A lone lysine stood in the middle of the site, on a helix where charged side chains gave way to leucines and small residues. It belonged to the target, a DUF1566 domain-containing protein from Pseudomonadota, which was paired with a 64-residue minibinder. All structures and binding outcomes described here were computed rather than measured.

Target sequence: MLPATSLRVPRLLLWSLLAGAPLHAQTATGAATPQLQLSADGSEVHDLRARLAWPRCLQGMQWRQQRCEGTPQRLSYREAQKLAQSLQQADGLRWRLPRAKELQRLRQQAAPGDEATLLPGVPGDWHWTGTAAVNAAAVNPYSYDQTGPARNRLAAQQAWAVDWATGRADGETGRANLLLVRLVRPLPAP

Starting binder: DDDDDDDDDLVILPALADYIDDARRNGASPGKIARIRKFLERMLRKNPNPEMQERIRELLRALD

The two are predicted to dock like this:
């Protein structure tokens, strides 16, 4: 049904009526879980179990004054890959598009309703991933478009994306679509 | 055909510049700053677009 969480703004008023019950306010930050730590300047979320560092702001925004400023830049798949490559060249860190499962894990770990606190400014929309599309031409020569080159051409035009609103992954997203980008890099071993 | 991919540099420049500015402002090490400067200098040399060149020069000045 409709998300009761949007209608639960009055619930914040109800909680204030409980007067001095800070138990609920202390759980409002997805930023302070044992698995997810903030970098020293607060600009990154570090997943200590997966050994990944995530920017808190989508690409195209800037971390300023403890928030994400600007508008996220939507990019095609090729442009998103180019950005990752350019960041690698610029700072020497191994930036890449996340795998679909890595984005899904991040979304799950950013407690529902607290995403604006942990990952500010994230629209509920599709994000690119670096998960490779399966080459269906190699496994089914009798597909709708029977030749392998035609099937390879279709697969080369698609990539996996994750819908942040639902957590669904889709492997048939056309690469020319302009989607949100959150790059990721490995954390060094402790 | 390969020159068509150079338009990607123009499209990604805002996100790239924002990232570099954030790295600078967050106290990047002298080695990281030197690496970023070297990258920007390469980008400046290869890109003929005057608007991009000016934006890259602004980023270089901010590193000083």
């Amino acid at each position: 049904m409709l998300p009761a969480t949007s209608l639960r703004v009055p619930r914040l008023l109800l909680w204030s009526l409980l007067a001095g019950a800070p138990l609920h306010a202390q759980t409002a930050t997805g930023a302070a879980t044992p698995q997810l730590q903030l970098s020293a300047d607060g600009s990154e979320v570090h997943d200590l179990r997966a050994r990944l560092a995530w920017p808190r702001c989508l690409q195209g925004m800037q971390w300023r004054q403890q928030r994400c400023e600007g508008t996220p830049q939507r990019l095609s798949y090729r442009e998103a890959q180019k950005l990752a490559q350019s960041l690698q060249q610029a700072d020497g860190l191994r930036w890449r598009l996340p795998r679909a499962k890595e984005l899904q894990r991040l979304r799950q770990q950013a407690a529902p309703g607290d995403e604006a606190t942990l990952l500010p400014g994230v629209p509920g929309d599709w994000h690119w991933t670096g998960t490779a599309a399966v080459n269906a031409a190699a496994v089914n020569p009798y597909s709708y478009d029977q030749t392998g080159p035609a099937r390879n051409r279709l697969a080369a035009q698609q990539a996996w994306a994750v819908d942040w609103a639902t957590g669904r992954a889709d492997g048939e997203t056309g690469r020319a679509n302009l989607l949100l980008v959150r790059l990721v890099r490995p954390l060094p071993a402790p | 055909d390969d020159d068509d991919d150079d338009d990607d540099d123009l499209v990604i420049l805002p996100a790239l510049a924002d990232y570099i500015d954030d790295a600078r402002r967050n106290g990047a090490s002298p080695g990281k700053i030197a690496r970023i400067r070297k990258f920007l200098e390469r980008m400046l040399r290869k890109n003929p677009n005057p608007e991009m060149q000016e934006r890259i020069r602004e980023l270089l000045r901010a590193l000083d």

That lysine, target Lys82, formed a salt bridge with Asp9 in the binder's first helix. Further along, binder Ile12 lay against target Leu75, Glu79, Lys82 and Leu83, and binder Tyr19 reached target Leu87, Asp91 and Trp95. The binder's second helix covered the target from Ser86 to Gly92.

In the first trial, p.Asp5Glu + p.Asp8Gln gave a predicted affinity about equal to that of the starting design. Both aspartates had formed salt bridges with target Arg78. Binder Glu5 made no lasting contact, while Gln8 rested on target Arg78 and Glu79. Relief of repulsion from Glu79 may have offset the lost bridges. The starting design remained the running best.

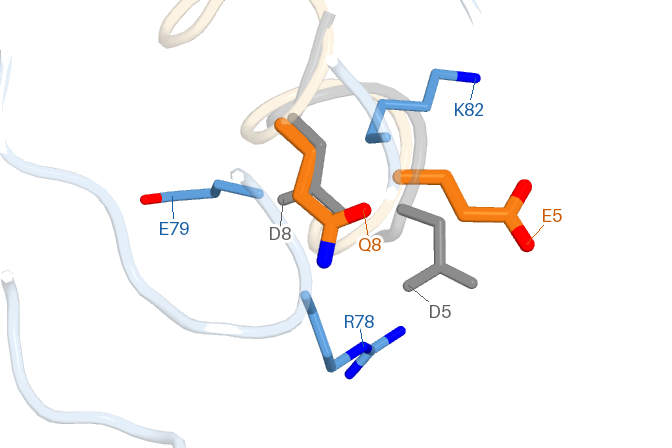
Binder p.Asp5Glu + p.Asp8Gln beside target Arg78, Glu79 and Lys82, with old side chains gray, new ones orange and target residues blue. The close-ups each come from a single predicted structure, whose polar contacts are dashed; the description keeps to bonds found in a majority of the models.

With p.Ala15Gly, the direction of predicted binding was downward. The alanine had touched target Leu83 and made a backbone hydrogen bond to Gln73, and the variant could not be placed reliably. Glycine probably cost both packing and helix stability.

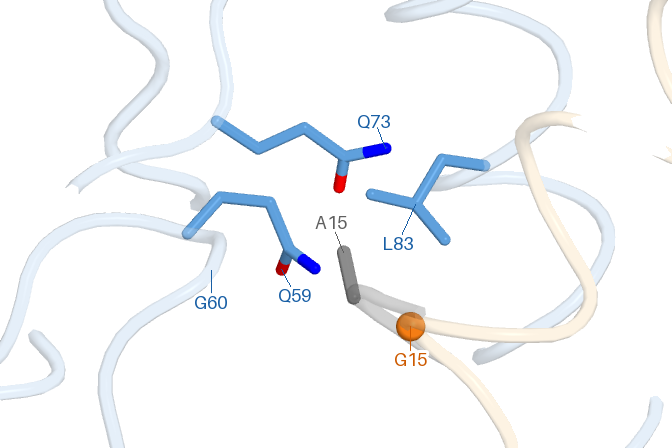
Binder p.Ala15Gly near target Gln59, Gly60, Gln73 and Leu83.

Binding after p.Asp22Tyr + p.Lys32Asn was predicted to be weaker. Binder Asp22 had met target Gln62 and hydrogen-bonded to the Trp63 backbone, while binder Lys32 had leaned on target Asp91. No dependable structure emerged, and neither mutation could be singled out.

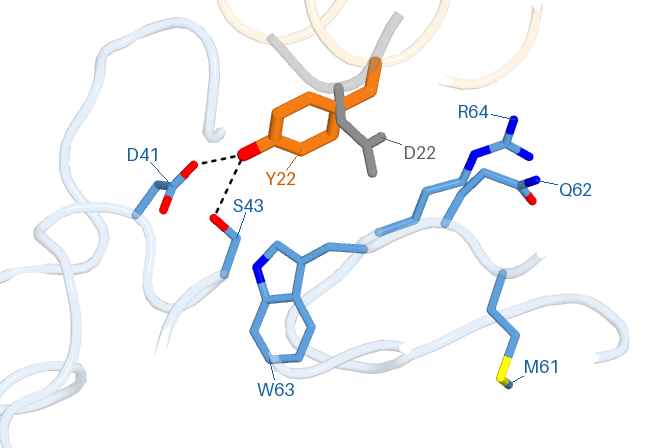
Binder p.Asp22Tyr near target Gln62, Trp63 and Arg64.

For p.Arg35Tyr, the model expected binding to fall. This second-helix arginine had stretched across target Ala90, Asp91 and Gly92. The new arrangement was uncertain, but a flexible, positive side chain plausibly suited that acidic loop better than a rigid ring.

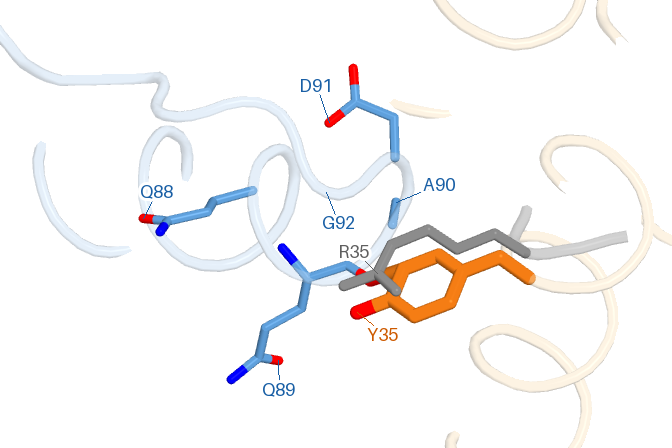
Binder p.Arg35Tyr beside target Ala90, Asp91 and Gly92.

Our calculations indicated that p.Ala17Thr + p.Phe39Arg disfavored complex formation. Binder Ala17 had no steady partner, whereas Phe39 had covered target Ser86, Gln89 and Ala90. Loss of the ring seemed the likelier cause, though the mutations were not separated and the complex was poorly defined.

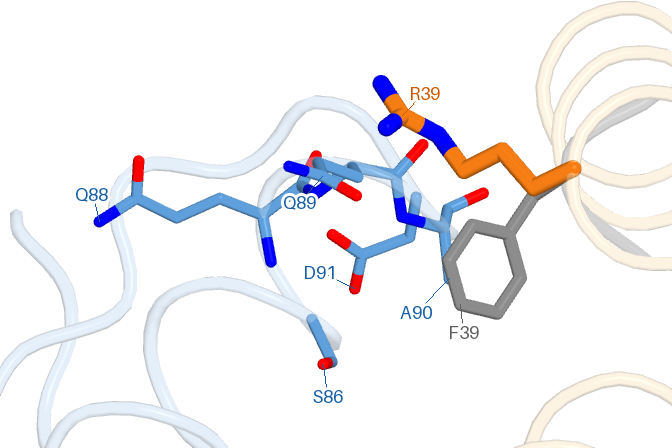
Binder p.Phe39Arg, overlaid on the earlier pose, near target Ser86, Gln89 and Ala90.

The variant p.Val11Tyr + p.Arg25Glu + p.Asn26Tyr decreased predicted affinity relative to the running best. Binder Val11 had contacted target Gln73 and Glu79, binder Arg25 had lain against the like-charged target Arg64, and binder Asn26 had hydrogen-bonded to target Asp41. The bulky tyrosines may have outweighed any benefit of charge reversal, but there was no trustworthy structure to check.

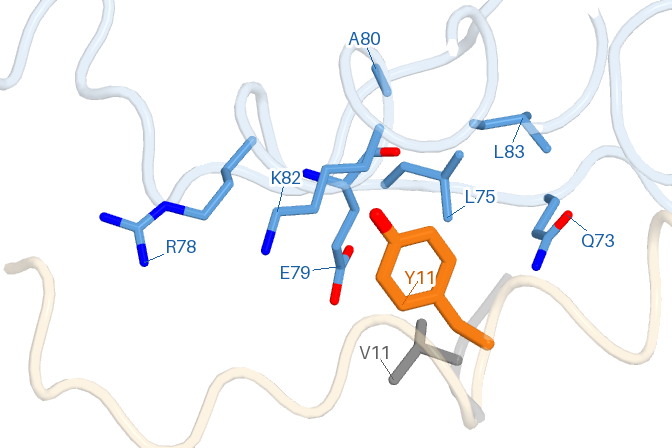
Binder p.Val11Tyr near target Gln73, Leu75 and Glu79.

For p.Ile12Val + p.Arg25Glu, computed binding moved downward, and the binder's placement was unresolved. Valine may have filled less of the space between target Leu75 and Leu83. A glutamate facing target Arg64 looked complementary, but its own effect remained unknown.

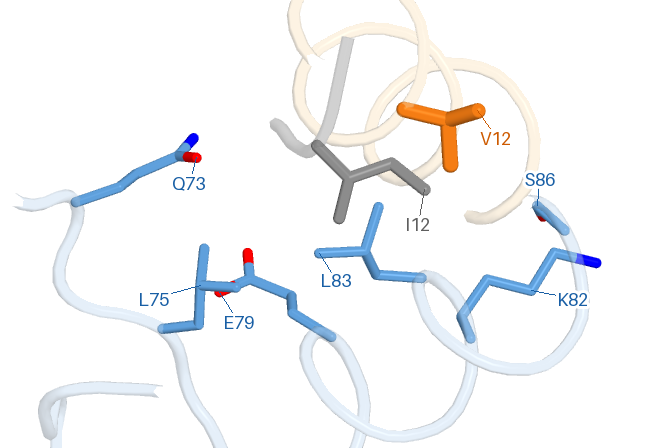
Binder p.Ile12Val among target Leu75, Glu79, Lys82 and Leu83.

Modelled binding after p.Asp9Ser + p.Ile36Glu was weaker. Serine removed the charge that had paired with target Lys82. Binder Ile36 had shared a backbone hydrogen bond with target Ala90, so glutamate may have brought an acid close to target Asp91. The new contacts could not be established.

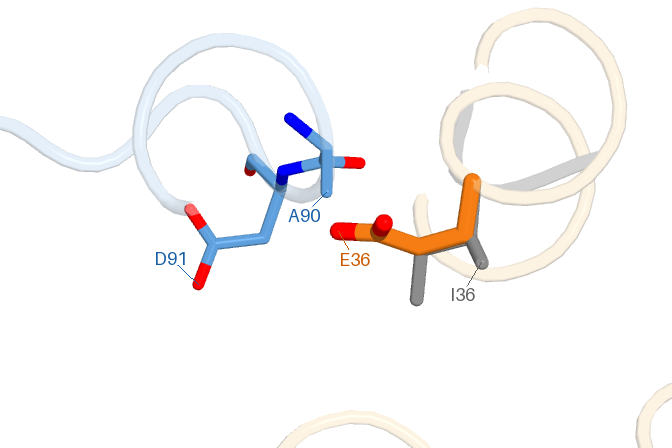
Binder p.Ile36Glu, overlaid on the earlier pose, beside target Ala90 and Asp91.

For p.Asp5Leu + p.Ile12Leu + p.Ile36Val, binding was expected to fall. The mutations removed a charged partner of target Arg78 and reshaped the hydrophobic residues near target Leu83 and Ala90. Without a reliable complex, the cause stayed open.

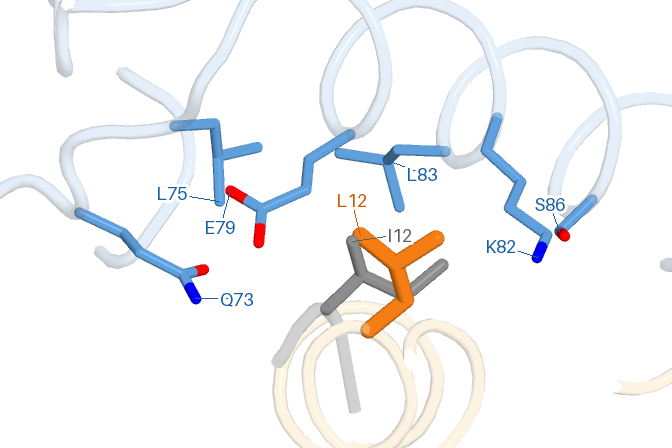
Binder p.Ile12Leu among target Leu75, Glu79, Lys82 and Leu83.

The calculations indicated that p.Ile36Asp alone disfavored association. The earlier hydrogen bond to target Ala90 had used only backbone atoms, and the variant had no well-defined position. Presumably a carboxylate was poorly tolerated among the carbonyl oxygens at the end of the target helix, or the binder's own fold suffered.

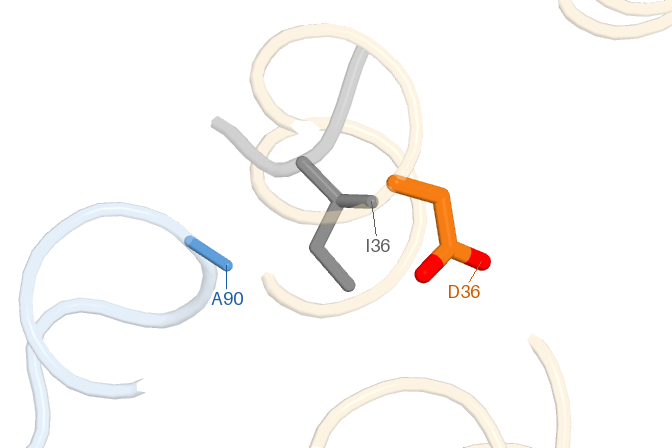
Binder p.Ile36Asp, overlaid on the earlier pose, beside target Ala90.

The variant p.Asp5Glu + p.Asp9Asn roughly matched the running best in predicted affinity and was not kept. The original salt bridges to target Arg78 and Lys82 may therefore have mattered little, although the variant's uncertain placement weakened that inference.

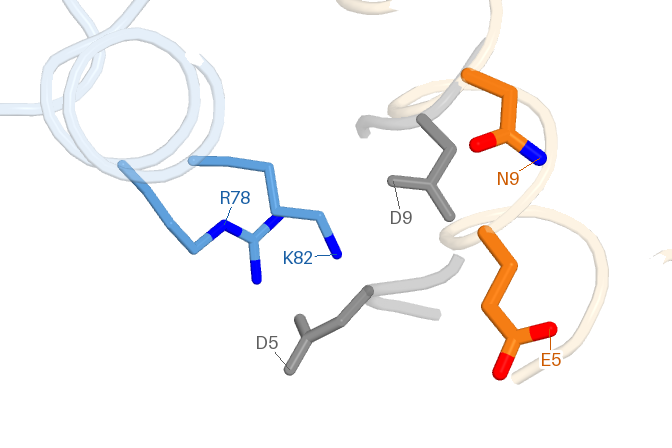
Binder p.Asp5Glu + p.Asp9Asn, overlaid on the earlier pose, near target Arg78 and Lys82.

With p.Phe39His, the direction of predicted binding was upward. Histidine preserved the ring's packing against target Ser86, Gln89 and Ala90 and added hydrogen bonds to the side chain and backbone of Ser86, which probably explained the gain. Elsewhere, binder Val11 reached target Leu75, while some first-helix contacts lapsed, including the salt bridge from binder Asp9 to target Lys82. This variant became the running best.

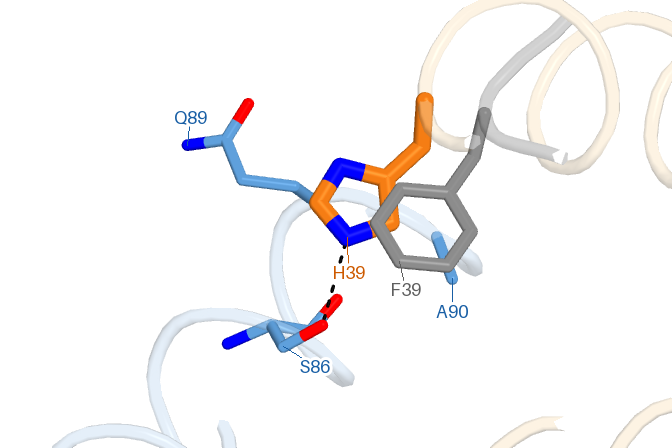
Binder p.Phe39His against target Ser86, Gln89 and Ala90.

Binding after p.Val11Thr + p.His39Glu was predicted to be far weaker, and no credible arrangement was found. Glutamate removed the ring that had bonded to target Ser86, while threonine put a hydroxyl where valine had touched target Leu75 and Glu79. Either could have contributed.

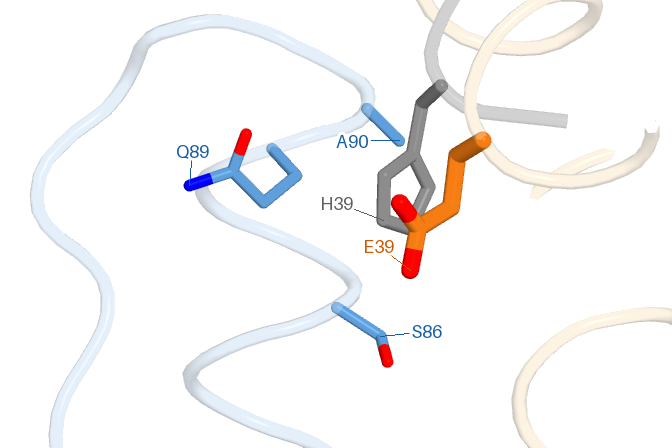
Binder p.His39Glu near target Ser86, Gln89 and Ala90.

For p.Val11Ala + p.Asp22Gln, the model expected binding to rise. Binder Ala11 gave up target Leu75 but kept Gln73 and Glu79. Binder Asp22 had by then only grazed target Gln62, whereas glutamine hydrogen-bonded to the target's Trp63 backbone. Binder Pro14 now met target Gln73 and binder Asp9 regained its salt bridge, although binder Asp21 lost its own with target Arg64. A smaller side chain at one end and a longer one at the other may have seated the helix better. Both mutations were carried forward.

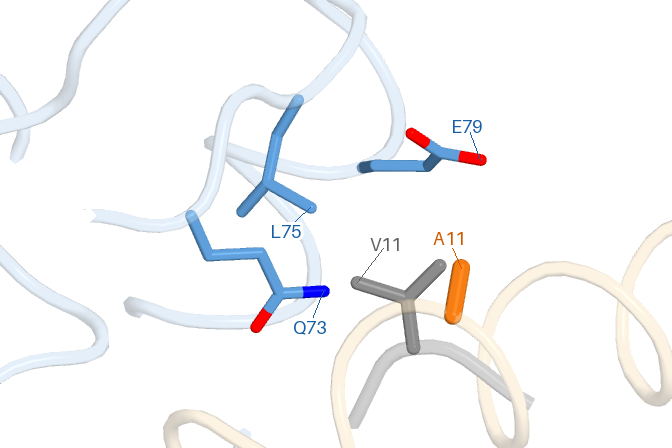
Binder p.Val11Ala near target Gln73, Leu75 and Glu79.

Our calculations indicated that p.Ile12Val + p.Asp18Val + p.Arg42Asp strongly disfavored complex formation. Binder Val12 retained target Lys82 and Leu83 but lost Glu79. Binder Val18 lay on target Gly60 and Gln62 without the aspartate's hydrogen bond, and binder Asp42 lost the arginine's faint contact with target Gln89. Hydrogen bonds from binder Arg25 and Asn26 to target Trp63 and Asp41 also disappeared. No single mutation could be blamed.

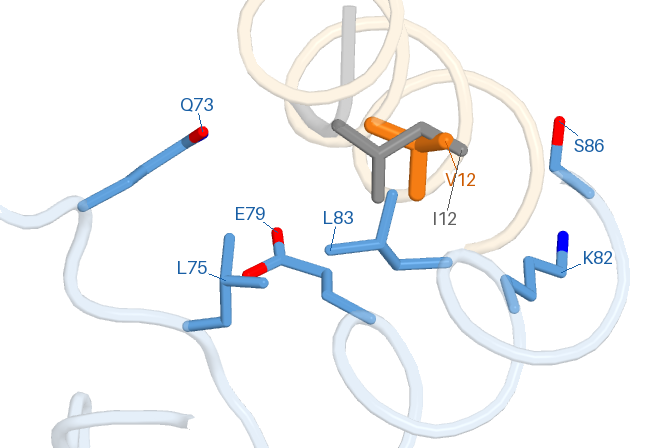
Binder p.Ile12Val near target Glu79, Lys82 and Leu83.

The variant p.Leu16Tyr greatly decreased predicted affinity relative to the running best. Leucine had only brushed target Leu83, Ser86 and Leu87, so lost contacts hardly explained the drop. The complex was unresolved, but tyrosine may have been too large for the gap.

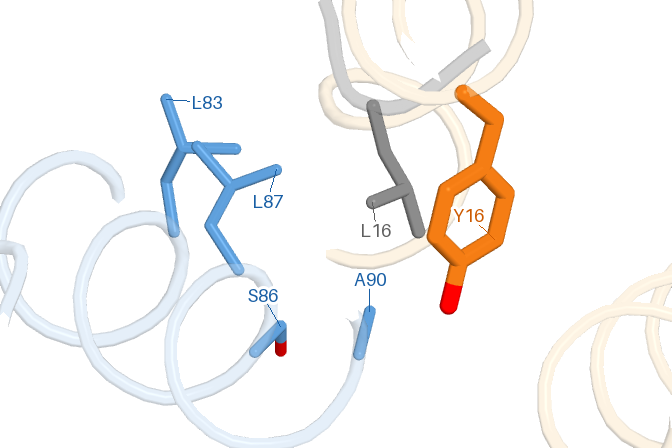
Binder p.Leu16Tyr near target Leu83, Ser86, Leu87 and Ala90.

With p.Asp18Val + p.Asn26Gln + p.Ile36Thr, predicted binding moved sharply upward. Binder Val18 exchanged a hydrogen bond to target Gln62 for packing along Gly60, Met61 and Gln62. Binder Gln26 lost the hydrogen bond to target Asp41 and merely skimmed the surface. Binder Thr36 kept the backbone bond to target Ala90 and added a side-chain hydrogen bond to that backbone, suggesting that a neutral donor suited a helix end where acids had fared poorly. Credit could not be divided, and Val18 had also appeared in a much poorer variant. All three mutations were kept.

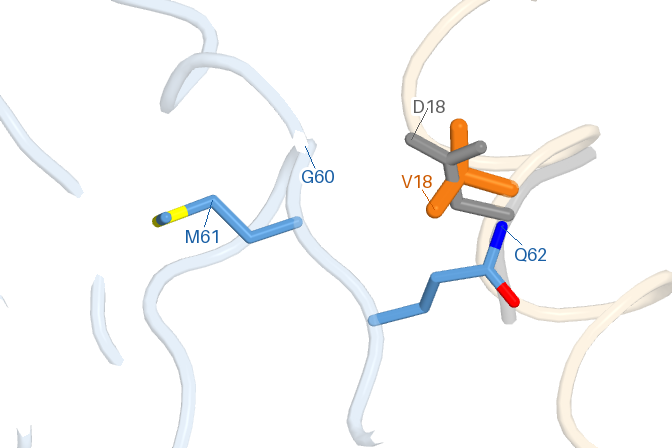
Binder p.Asp18Val against target Gly60, Met61 and Gln62.

The best design overall carried p.Val11Ala + p.Asp18Val + p.Asp22Gln + p.Asn26Gln + p.Ile36Thr + p.Phe39His. It was predicted to bind far better than the start, with a confidently modelled interface.

Final binder: DDDDDDDDDLAILPALAVYIDQARRQGASPGKIARTRKHLERMLRKNPNPEMQERIRELLRALD

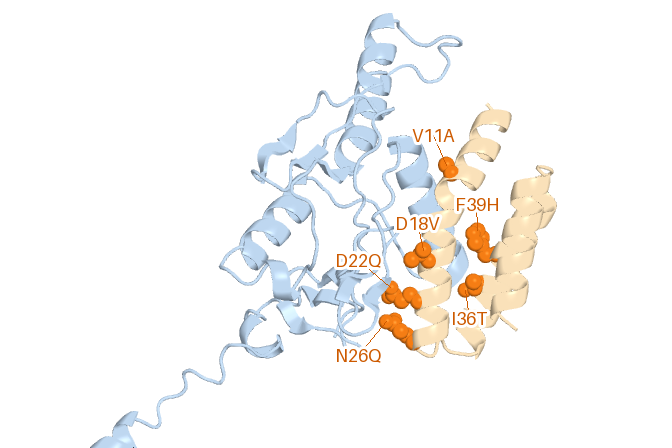
The final complex, with the target pale blue, the binder pale orange and side chains that differ from the start as orange spheres.

The predictions favored a binder whose first helix laid compact nonpolar residues along the target helix around Leu83: Ile12, Ala15 and Leu16. Binder Tyr19, never varied, held on to target Leu87 and Asp91. Ala11, Val18 and Gln22 of the binder were favored within combinations, the last two supplying packing and a hydrogen bond along target Gly60 to Trp63. The acids facing target Arg78 and Lys82 tolerated some similar polar replacements.

On the binder's second helix, the clearest preference was for His39, a ring able to hydrogen-bond to target Ser86. It was accompanied by the long, positive Arg35 over the target's Asp91 loop and, less certainly, a small hydroxyl side chain at position 36. Single mutations argued against glycine at binder position 15, tyrosine at 16 or 35, and aspartate at 36. Combined mutations also cautioned against replacing Ile12 or putting arginine or glutamate at 39.